Design review of a minibinder against a Bacteroidota thioesterase

The target was a thioesterase from Bacteroidota, possibly a single domain of a larger protein.

Target sequence: MSSLKQLFPATFQFTCQLLVRITDINYGGHVGNDRLLVFAHEARIQFLQHYGFTEMELDQTSLMLTKATLEIRKELFFGDQLTIAVHALHFTSKGFDLLYKIEKTEKEQSILAAIVLTTMLCYDYKNKKVALLPERVLQRLSV

Starting binder, 65 residues: RRRRFDDDDDDDYIIIIIEPTEDKNGKPQIVIEIYIHNKDGDEIFIFYITSDPKEALEILRSFLI

This is the structural model for those sequences.
Amino acid sequence: MSSLKQLFPATFQFTCQLLVRITDINYGGHVGNDRLLVFAHEARIQFLQHYGFTEMELDQTSLMLTKATLEIRKELFFGDQLTIAVHALHFTSKGFDLLYKIEKTEKEQSILAAIVLTTMLCYDYKNKKVALLPERVLQRLSV
Amino acid sequence: RRRRFDDDDDDDYIIIIIEPTEDKNGKPQIVIEIYIHNKDGDEIFIFYITSDPKEALEILRSFLI
Repeated sequence: MSSLKQLFPATFQFTCQLLVRITDINYGGHVGNDRLLVFAHEARIQFLQHYGFTEMELDQTSLMLTKATLEIRKELFFGDQLTIAVHALHFTSKGFDLLYKIEKTEKEQSILAAIVLTTMLCYDYKNKKVALLPERVLQRLSV
Repeated sequence: RRRRFDDDDDDDYIIIIIEPTEDKNGKPQIVIEIYIHNKDGDEIFIFYITSDPKEALEILRSFLI
């Protein structure tokens, strides 16, 4: 399985910052692997808001997460300052992927800690069926 | 076709893939695939399938870099 680093764009579309909190720490004293999806979710909400969307209102449709790929490279600990870069890619008629680069700052250097890829499906929750990716969404996110 | 994509990474890392599936009766299942990659280029593959979301979470949490 090749590293998700192969998917990195020259420039990510969006960046946000998060602090690792005590509630992110598992019994082993570090961030649990499942918390990477929580960080990705926060970053996804901010990314969508930056482009004028939400998960429930993506230009007449909604988004559903259908697959997650986590690449874990370094442990994260309480108090780590995270920078999460987000990029949309792999557009189809029914959805797209989101790529999340998660870096921590350690001794004034950025360290790649994790990479997440989520497969997002356009979904109509009212009618409980897959929806088409709206053209406005494609135009705003694919540049 | 050989290249800089398969063999340029000299770090340890783990890839975990989580996706839904169904059994033969249409019952929801969760597939978890794990690829453990060491800096020497060795790779270990582990496969789980479960209908229990609590078990899936425990499996996800059990792998350490």

The site centered on the target strand from Thr66 to Ile72, which paired with the binder's first strand in the starting model. Around it lay the target's N-terminus, a loop bearing Arg73 and Lys74, and a helix bearing Asn33 and Asp34. All structures here were modeled, so every effect on binding is a prediction rather than a measurement. Each variant mutated the parent, the best binder up to that point.

Variant 1. Changing phenylalanine 63 to leucine and leucine 64 to threonine, in the binder's tail, left predicted affinity about level. Leu63 kept the backbone hydrogen bond to target Asn33, which needed no aromatic ring. Thr64 gave up contact with target His30 at no evident cost. The parent stayed.

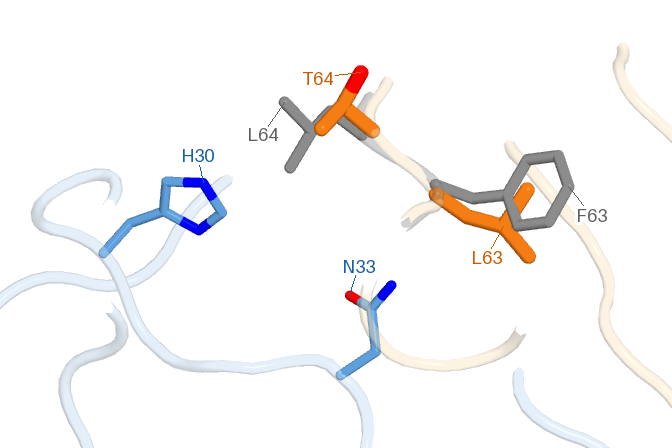
Phenylalanine 63 to leucine and leucine 64 to threonine near target His30 and Asn33, with old side chains gray, new ones orange and target residues blue. In every panel, a dashed line is a polar contact in that particular model; the text follows the consensus of the predictions, so the two can differ.

Variant 2. Arginine 3 to proline, proline 20 to alanine and leucine 60 to isoleucine came out ahead in the prediction, and all were carried forward. Pro20, in the first strand, had only grazed target Thr66, whereas Ala20 formed a backbone hydrogen bond with it. Proline lacks an amide hydrogen, so replacing it plausibly extended the strand pairing, though no mutation was tested alone. Helical Ile60 preserved leucine's contacts with target Asn33 and Asp34, and position 3 remained off the interface.

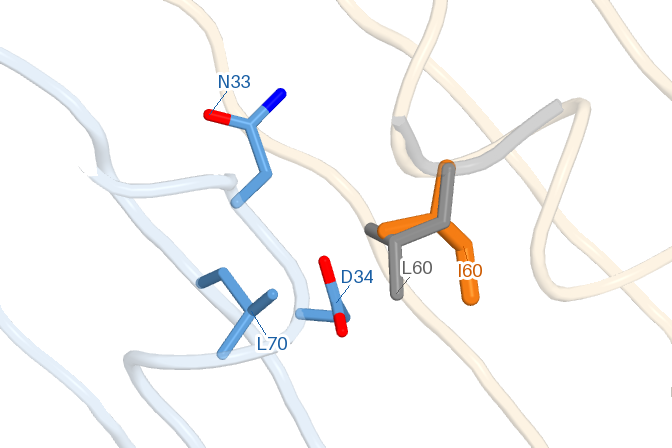
Leucine 60 to isoleucine, with target Asn33, Asp34 and Leu70.

Variant 3. Mutating isoleucine 15 to tyrosine, tyrosine 35 to lysine and isoleucine 65 to glutamate was strongly disfavored by the calculation. Strand positions 15 and 35 still lay against target Met1, and Tyr15 added a hydrogen bond to target Ser2's backbone. However, Glu65 left the patch at target Ile72 and Arg73, and binder Glu43 lost its bond to Met1's backbone. Charging two formerly uncharged packing positions may have hurt.

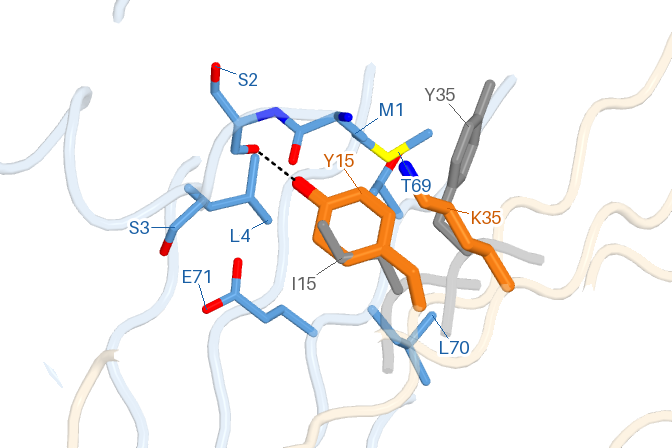
Isoleucine 15 to tyrosine and tyrosine 35 to lysine, with target Met1, Ser2 and Glu71.

Variant 4. With isoleucine 15 to methionine, tyrosine 35 to arginine and isoleucine 60 to asparagine, predicted affinity was far lower. Met15 additionally reached target Thr69, and Arg35 bonded to target Met1's backbone while binder Glu43 again let go. Asn60 kept its backbone bond but no longer rested against target Asn33 and Asp34. Lost nonpolar surface may have outweighed the new contacts.

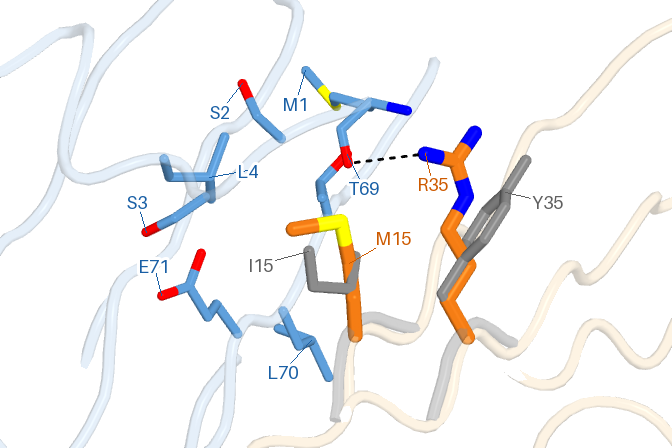
Isoleucine 15 to methionine and tyrosine 35 to arginine, with target Met1, Thr69 and Glu71.

Variant 5. Arginine 4 to lysine with isoleucine 65 to leucine performed like the parent in silico and was not kept. Position 4 had no lasting target contact. Terminal Leu65 covered target Ile72 and Arg73 as isoleucine had, adding Lys74, so either aliphatic side chain seemed to suit this patch.

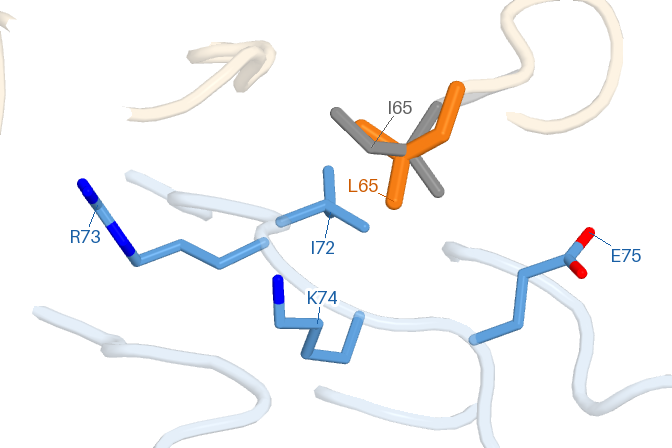
Isoleucine 65 to leucine beside target Ile72, Arg73 and Lys74.

Variant 6. The pairing of aspartate 40 to asparagine and arginine 61 to asparagine outperformed the parent in silico and replaced it. Helical Arg61 had formed a salt bridge with target Asp34. Asn61 instead hydrogen-bonded to Asp34 and to the backbone of both Asn33 and Asp34. A short amide may fit this helix more closely than a long, flexible cation. Position 40 did not touch the target, but its contribution could not be separated.

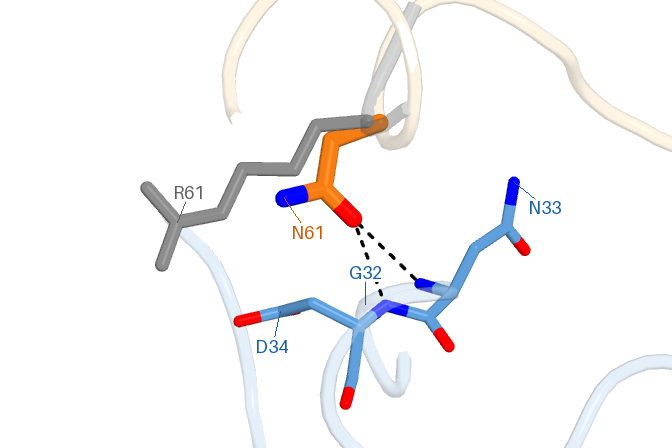
Arginine 61 to asparagine facing target Asn33 and Asp34.

Variant 7. Replacing arginine 1 with aspartate and aspartate 11 with glutamate made little difference to predicted affinity, so the parent stood. In the binder's acidic loop, Asp11 had formed salt bridges with target Arg73 and Lys74, while Glu11 kept only Arg73, apparently enough. Position 1 stayed clear of the target.

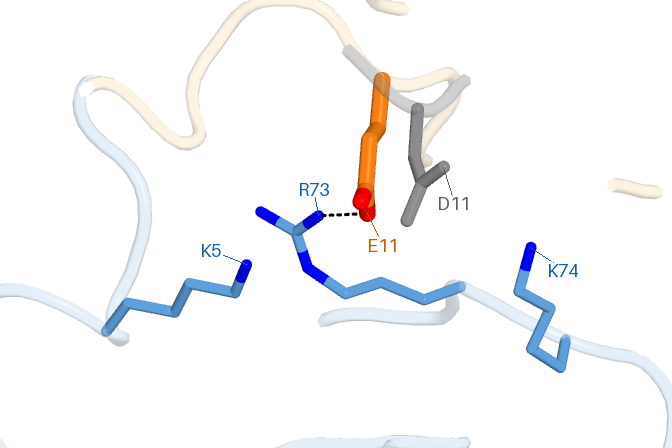
Aspartate 11 to glutamate near target Arg73 and Lys74.

Variant 8. Arginine 4 to lysine, aspartate 11 to glutamate and isoleucine 65 to leucine finished even in the prediction and were set aside. This time Glu11 retained both target Arg73 and Lys74, suggesting that charge mattered more than length. Leu65 lost the contact with target Glu75 that Ile65 made in this parent.

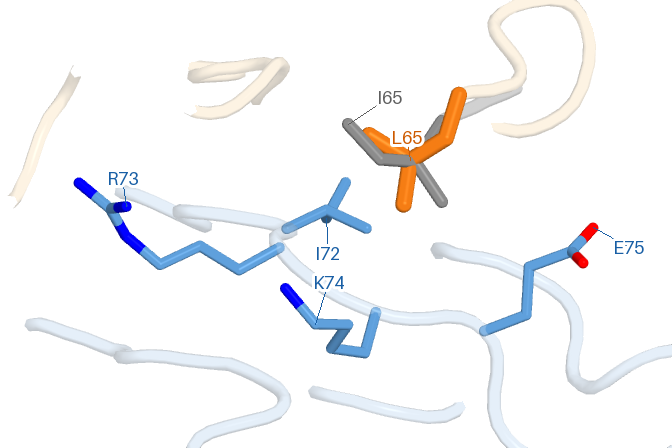
Isoleucine 65 to leucine along target Ile72 to Glu75.

Variant 9. Together, aspartate 11 to glutamate, tyrosine 13 to glycine and leucine 64 to proline were expected to reduce affinity sharply. Tyr13 had lain across target Ser3, Glu71 and Arg73, whereas Gly13 merely brushed Ile72. Binder positions 9 and 11 lost their salt bridges, and Pro64 left target His30. Since Glu11 and the loss of His30 contact had been tolerated, the missing ring and more flexible strand were the likeliest causes, though proline may have contributed.

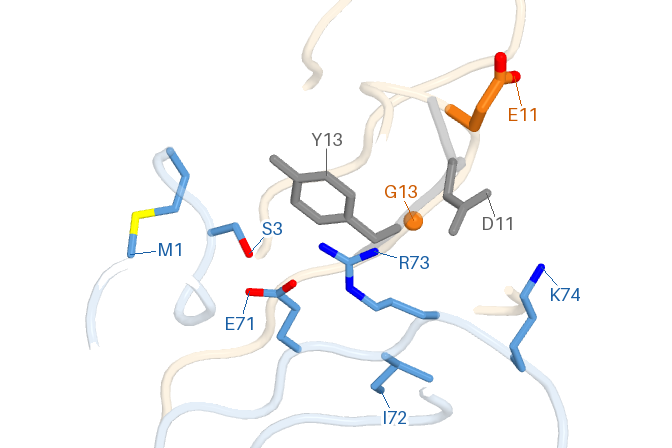
Tyrosine 13 to glycine and aspartate 11 to glutamate, with target Ser3, Glu71, Arg73 and Lys74.

Variant 10. The calculation was indifferent to aspartate 7 to glycine plus isoleucine 65 to leucine, and neither was adopted. Position 7 made no stable target contact, which probably made its charge expendable. Leu65 again covered target Ile72 through Lys74.

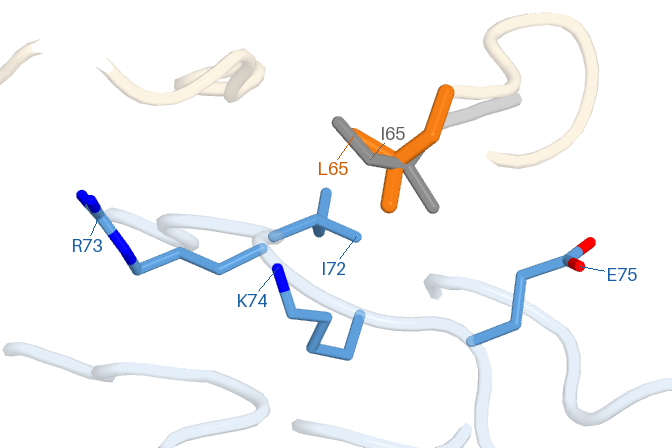
Isoleucine 65 to leucine with target Ile72, Arg73, Lys74 and Glu75.

Variant 11. Arginine 1 to aspartate and isoleucine 18 to leucine left predicted affinity essentially unchanged, and the parent remained. Leu18 maintained the strand's backbone bond to target Ala68 but lost contact with Leu70, while binder Ile60 eased off target Asn33. Neither packing contact appeared essential.

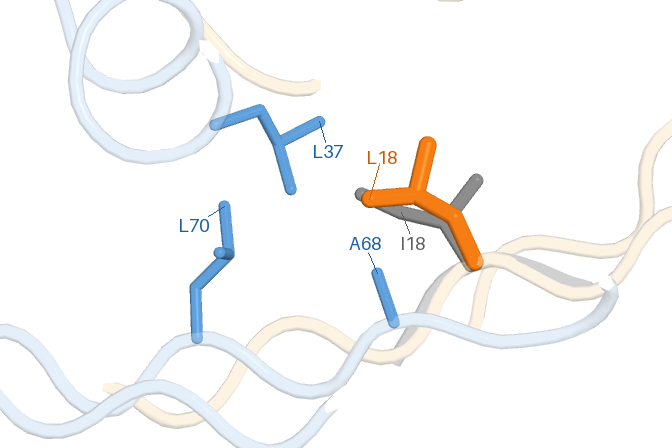
Isoleucine 18 to leucine near target Leu37, Ala68 and Leu70.

Variant 12. The combination of isoleucine 15 to tyrosine, isoleucine 16 to valine and leucine 64 to histidine came out far behind in the prediction. Tyr15 additionally touched target Leu4 and Thr69, but binder Tyr13 lost target Ser3 and binder Ile17 lost target Met1. Val16 kept its backbone bond while shifting its packing from target Ile72 to Leu70, and His64 stayed on target His30. The bulky tyrosine may have displaced its strand neighbors, although its effect was not isolated.

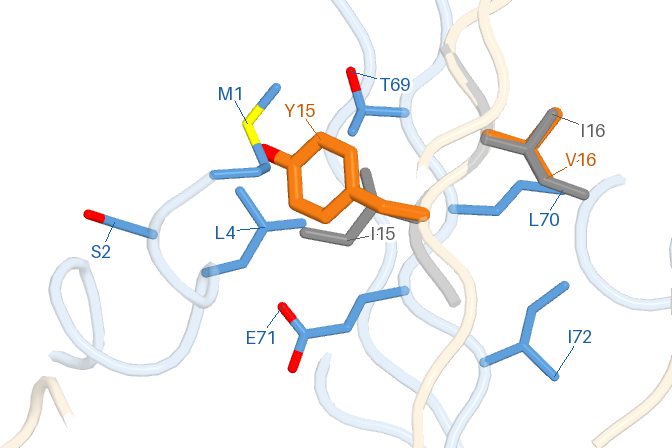
Isoleucine 15 to tyrosine and isoleucine 16 to valine, with target Met1, Leu4, Leu70 and Ile72.

Variant 13. Isoleucine 14 to serine with alanine 20 to valine underperformed in silico. Both strand positions retained their backbone bonds, to target Ile72 and Thr66 respectively, so the contacts did not explain the decline. Serine's weaker preference for strands was one possible reason.

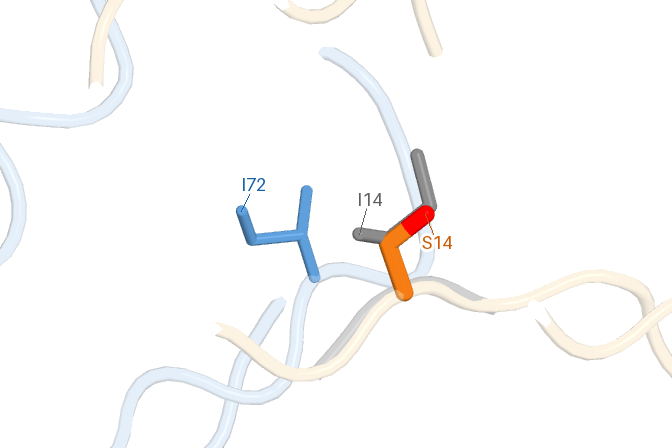
Isoleucine 14 to serine opposite target Ile72.

Variant 14. After aspartate 10 to glycine, aspartate 11 to glutamate and isoleucine 18 to leucine, predicted affinity matched the parent's, and nothing was carried forward. Position 10 was off the interface, Glu11 held target Arg73 without Lys74, and Leu18 paired with target Ala68 without touching Leu70, echoing the earlier tolerance.

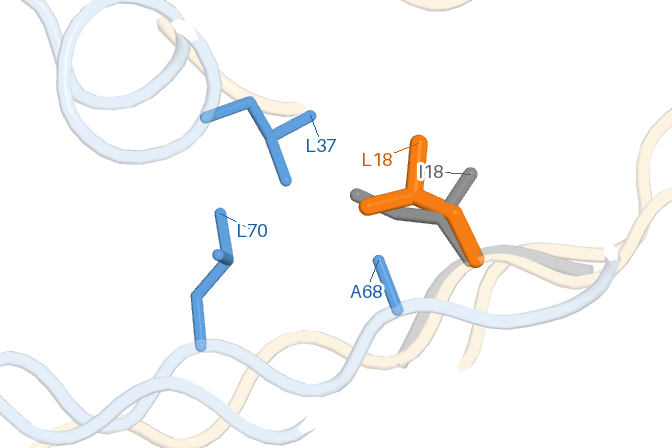
Isoleucine 18 to leucine with target Ala68 and Leu70.

Variant 15. The calculation heavily disfavored isoleucine 14 to valine combined with asparagine 61 to tryptophan. Val14 preserved its backbone bond to target Ile72. Trp61 still bonded to target Asp34 but lost asparagine's packing and its bonds to the target backbone. Binder Leu57 also came off Asp34, and binder Ile60 no longer packed against target Asn33. The rigid indole probably disturbed the fit between helices, though valine could have shared the cost.

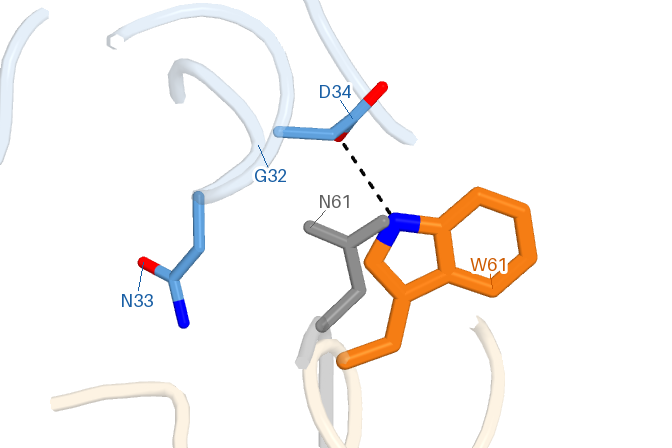
Asparagine 61 to tryptophan beside target Gly32, Asn33 and Asp34.

Variant 16. Arginine 2 to lysine and lysine 54 to glutamine had no clear effect on predicted affinity and were dropped. Neither the loop position nor the helix position engaged the target. A new bond from binder His37 to target Met1's backbone brought no apparent benefit.

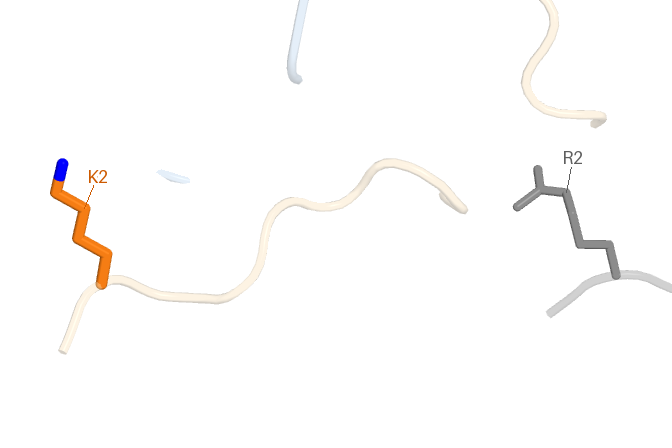
Arginine 2 to lysine, with the old binder laid onto the new pose and no target residue close enough to draw.

Variant 17. Mutating arginine 4 to lysine, aspartate 12 to lysine and isoleucine 65 to leucine produced a tie in silico, leaving the parent in place. Position 12 only skimmed target Arg73 with either charge. Binder Asp9 lost its salt bridge to Arg73, which therefore seemed dispensable, and Leu65 behaved as before.

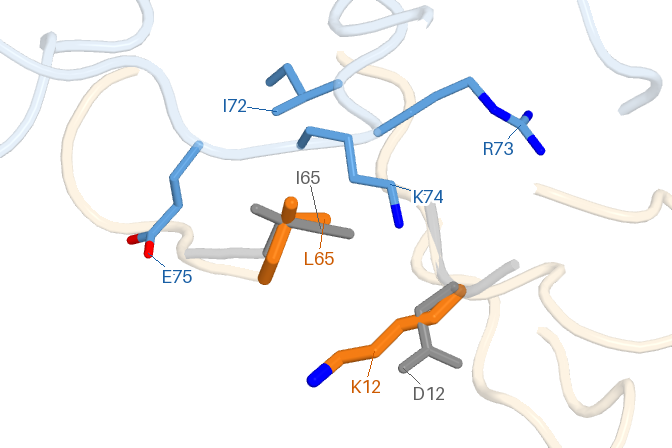
Isoleucine 65 to leucine and aspartate 12 to lysine, with target Ile72 to Glu75.

Variant 18. Isoleucine 18 to leucine with isoleucine 65 to leucine was neutral in the prediction and was not retained. The leucines gave up contact with target Leu70 and Glu75 respectively, but the bond to target Ala68 and the packing on Ile72 through Lys74 survived.

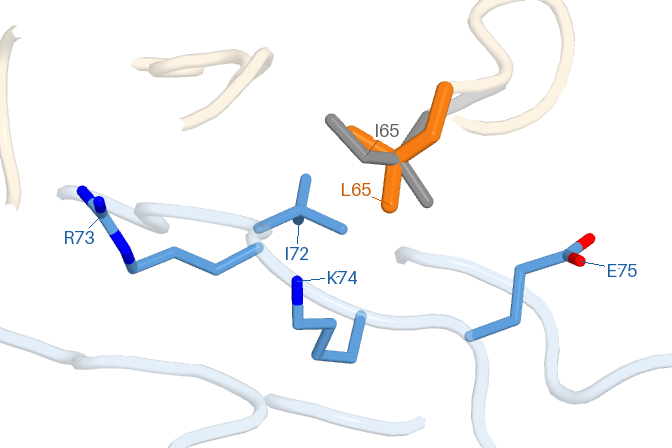
Isoleucine 65 to leucine against target Ile72, Arg73 and Lys74.

The best design was variant 6, which came out ahead of the start in the prediction and had a confidently modeled interface. It carried Pro3, Ala20, Asn40, Ile60 and Asn61.

Final binder: RRPRFDDDDDDDYIIIIIEATEDKNGKPQIVIEIYIHNKNGDEIFIFYITSDPKEALEIINSFLI

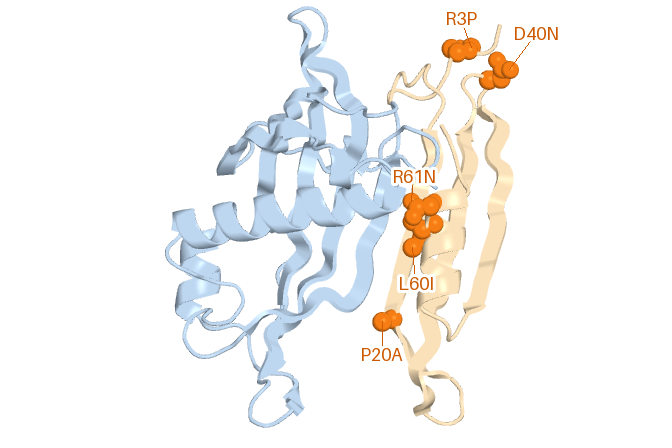
The final complex, with the target pale blue, the binder pale orange and side chains that differ from the start as orange spheres.

Overall, the predictions favored a binder strand whose positions 14, 16, 18 and 20 paired with target Ile72, Leu70, Ala68 and Thr66, with isoleucine at 14 and 16, isoleucine or leucine at 18, and alanine at 20. They favored binder Tyr13 across target Glu71 and Arg73, and binder Ile15, Ile17 and Tyr35 around target Met1. Against target Asn33 and Asp34, the preferred binder helix offered an aliphatic residue at 60 and a small amide at 61. Target Arg73 and Lys74 were suited by either acid at binder position 11 and isoleucine or leucine at 65.

The binder substitutions to avoid, each seen only alongside other mutations, were glycine at 13, tyrosine or methionine at 15, a positive charge at 35, asparagine at 60, tryptophan at 61 and glutamate at 65. Replacing Ile14, Ile16 or Ala20 also warranted caution, since no variant that did so kept the parent's predicted affinity.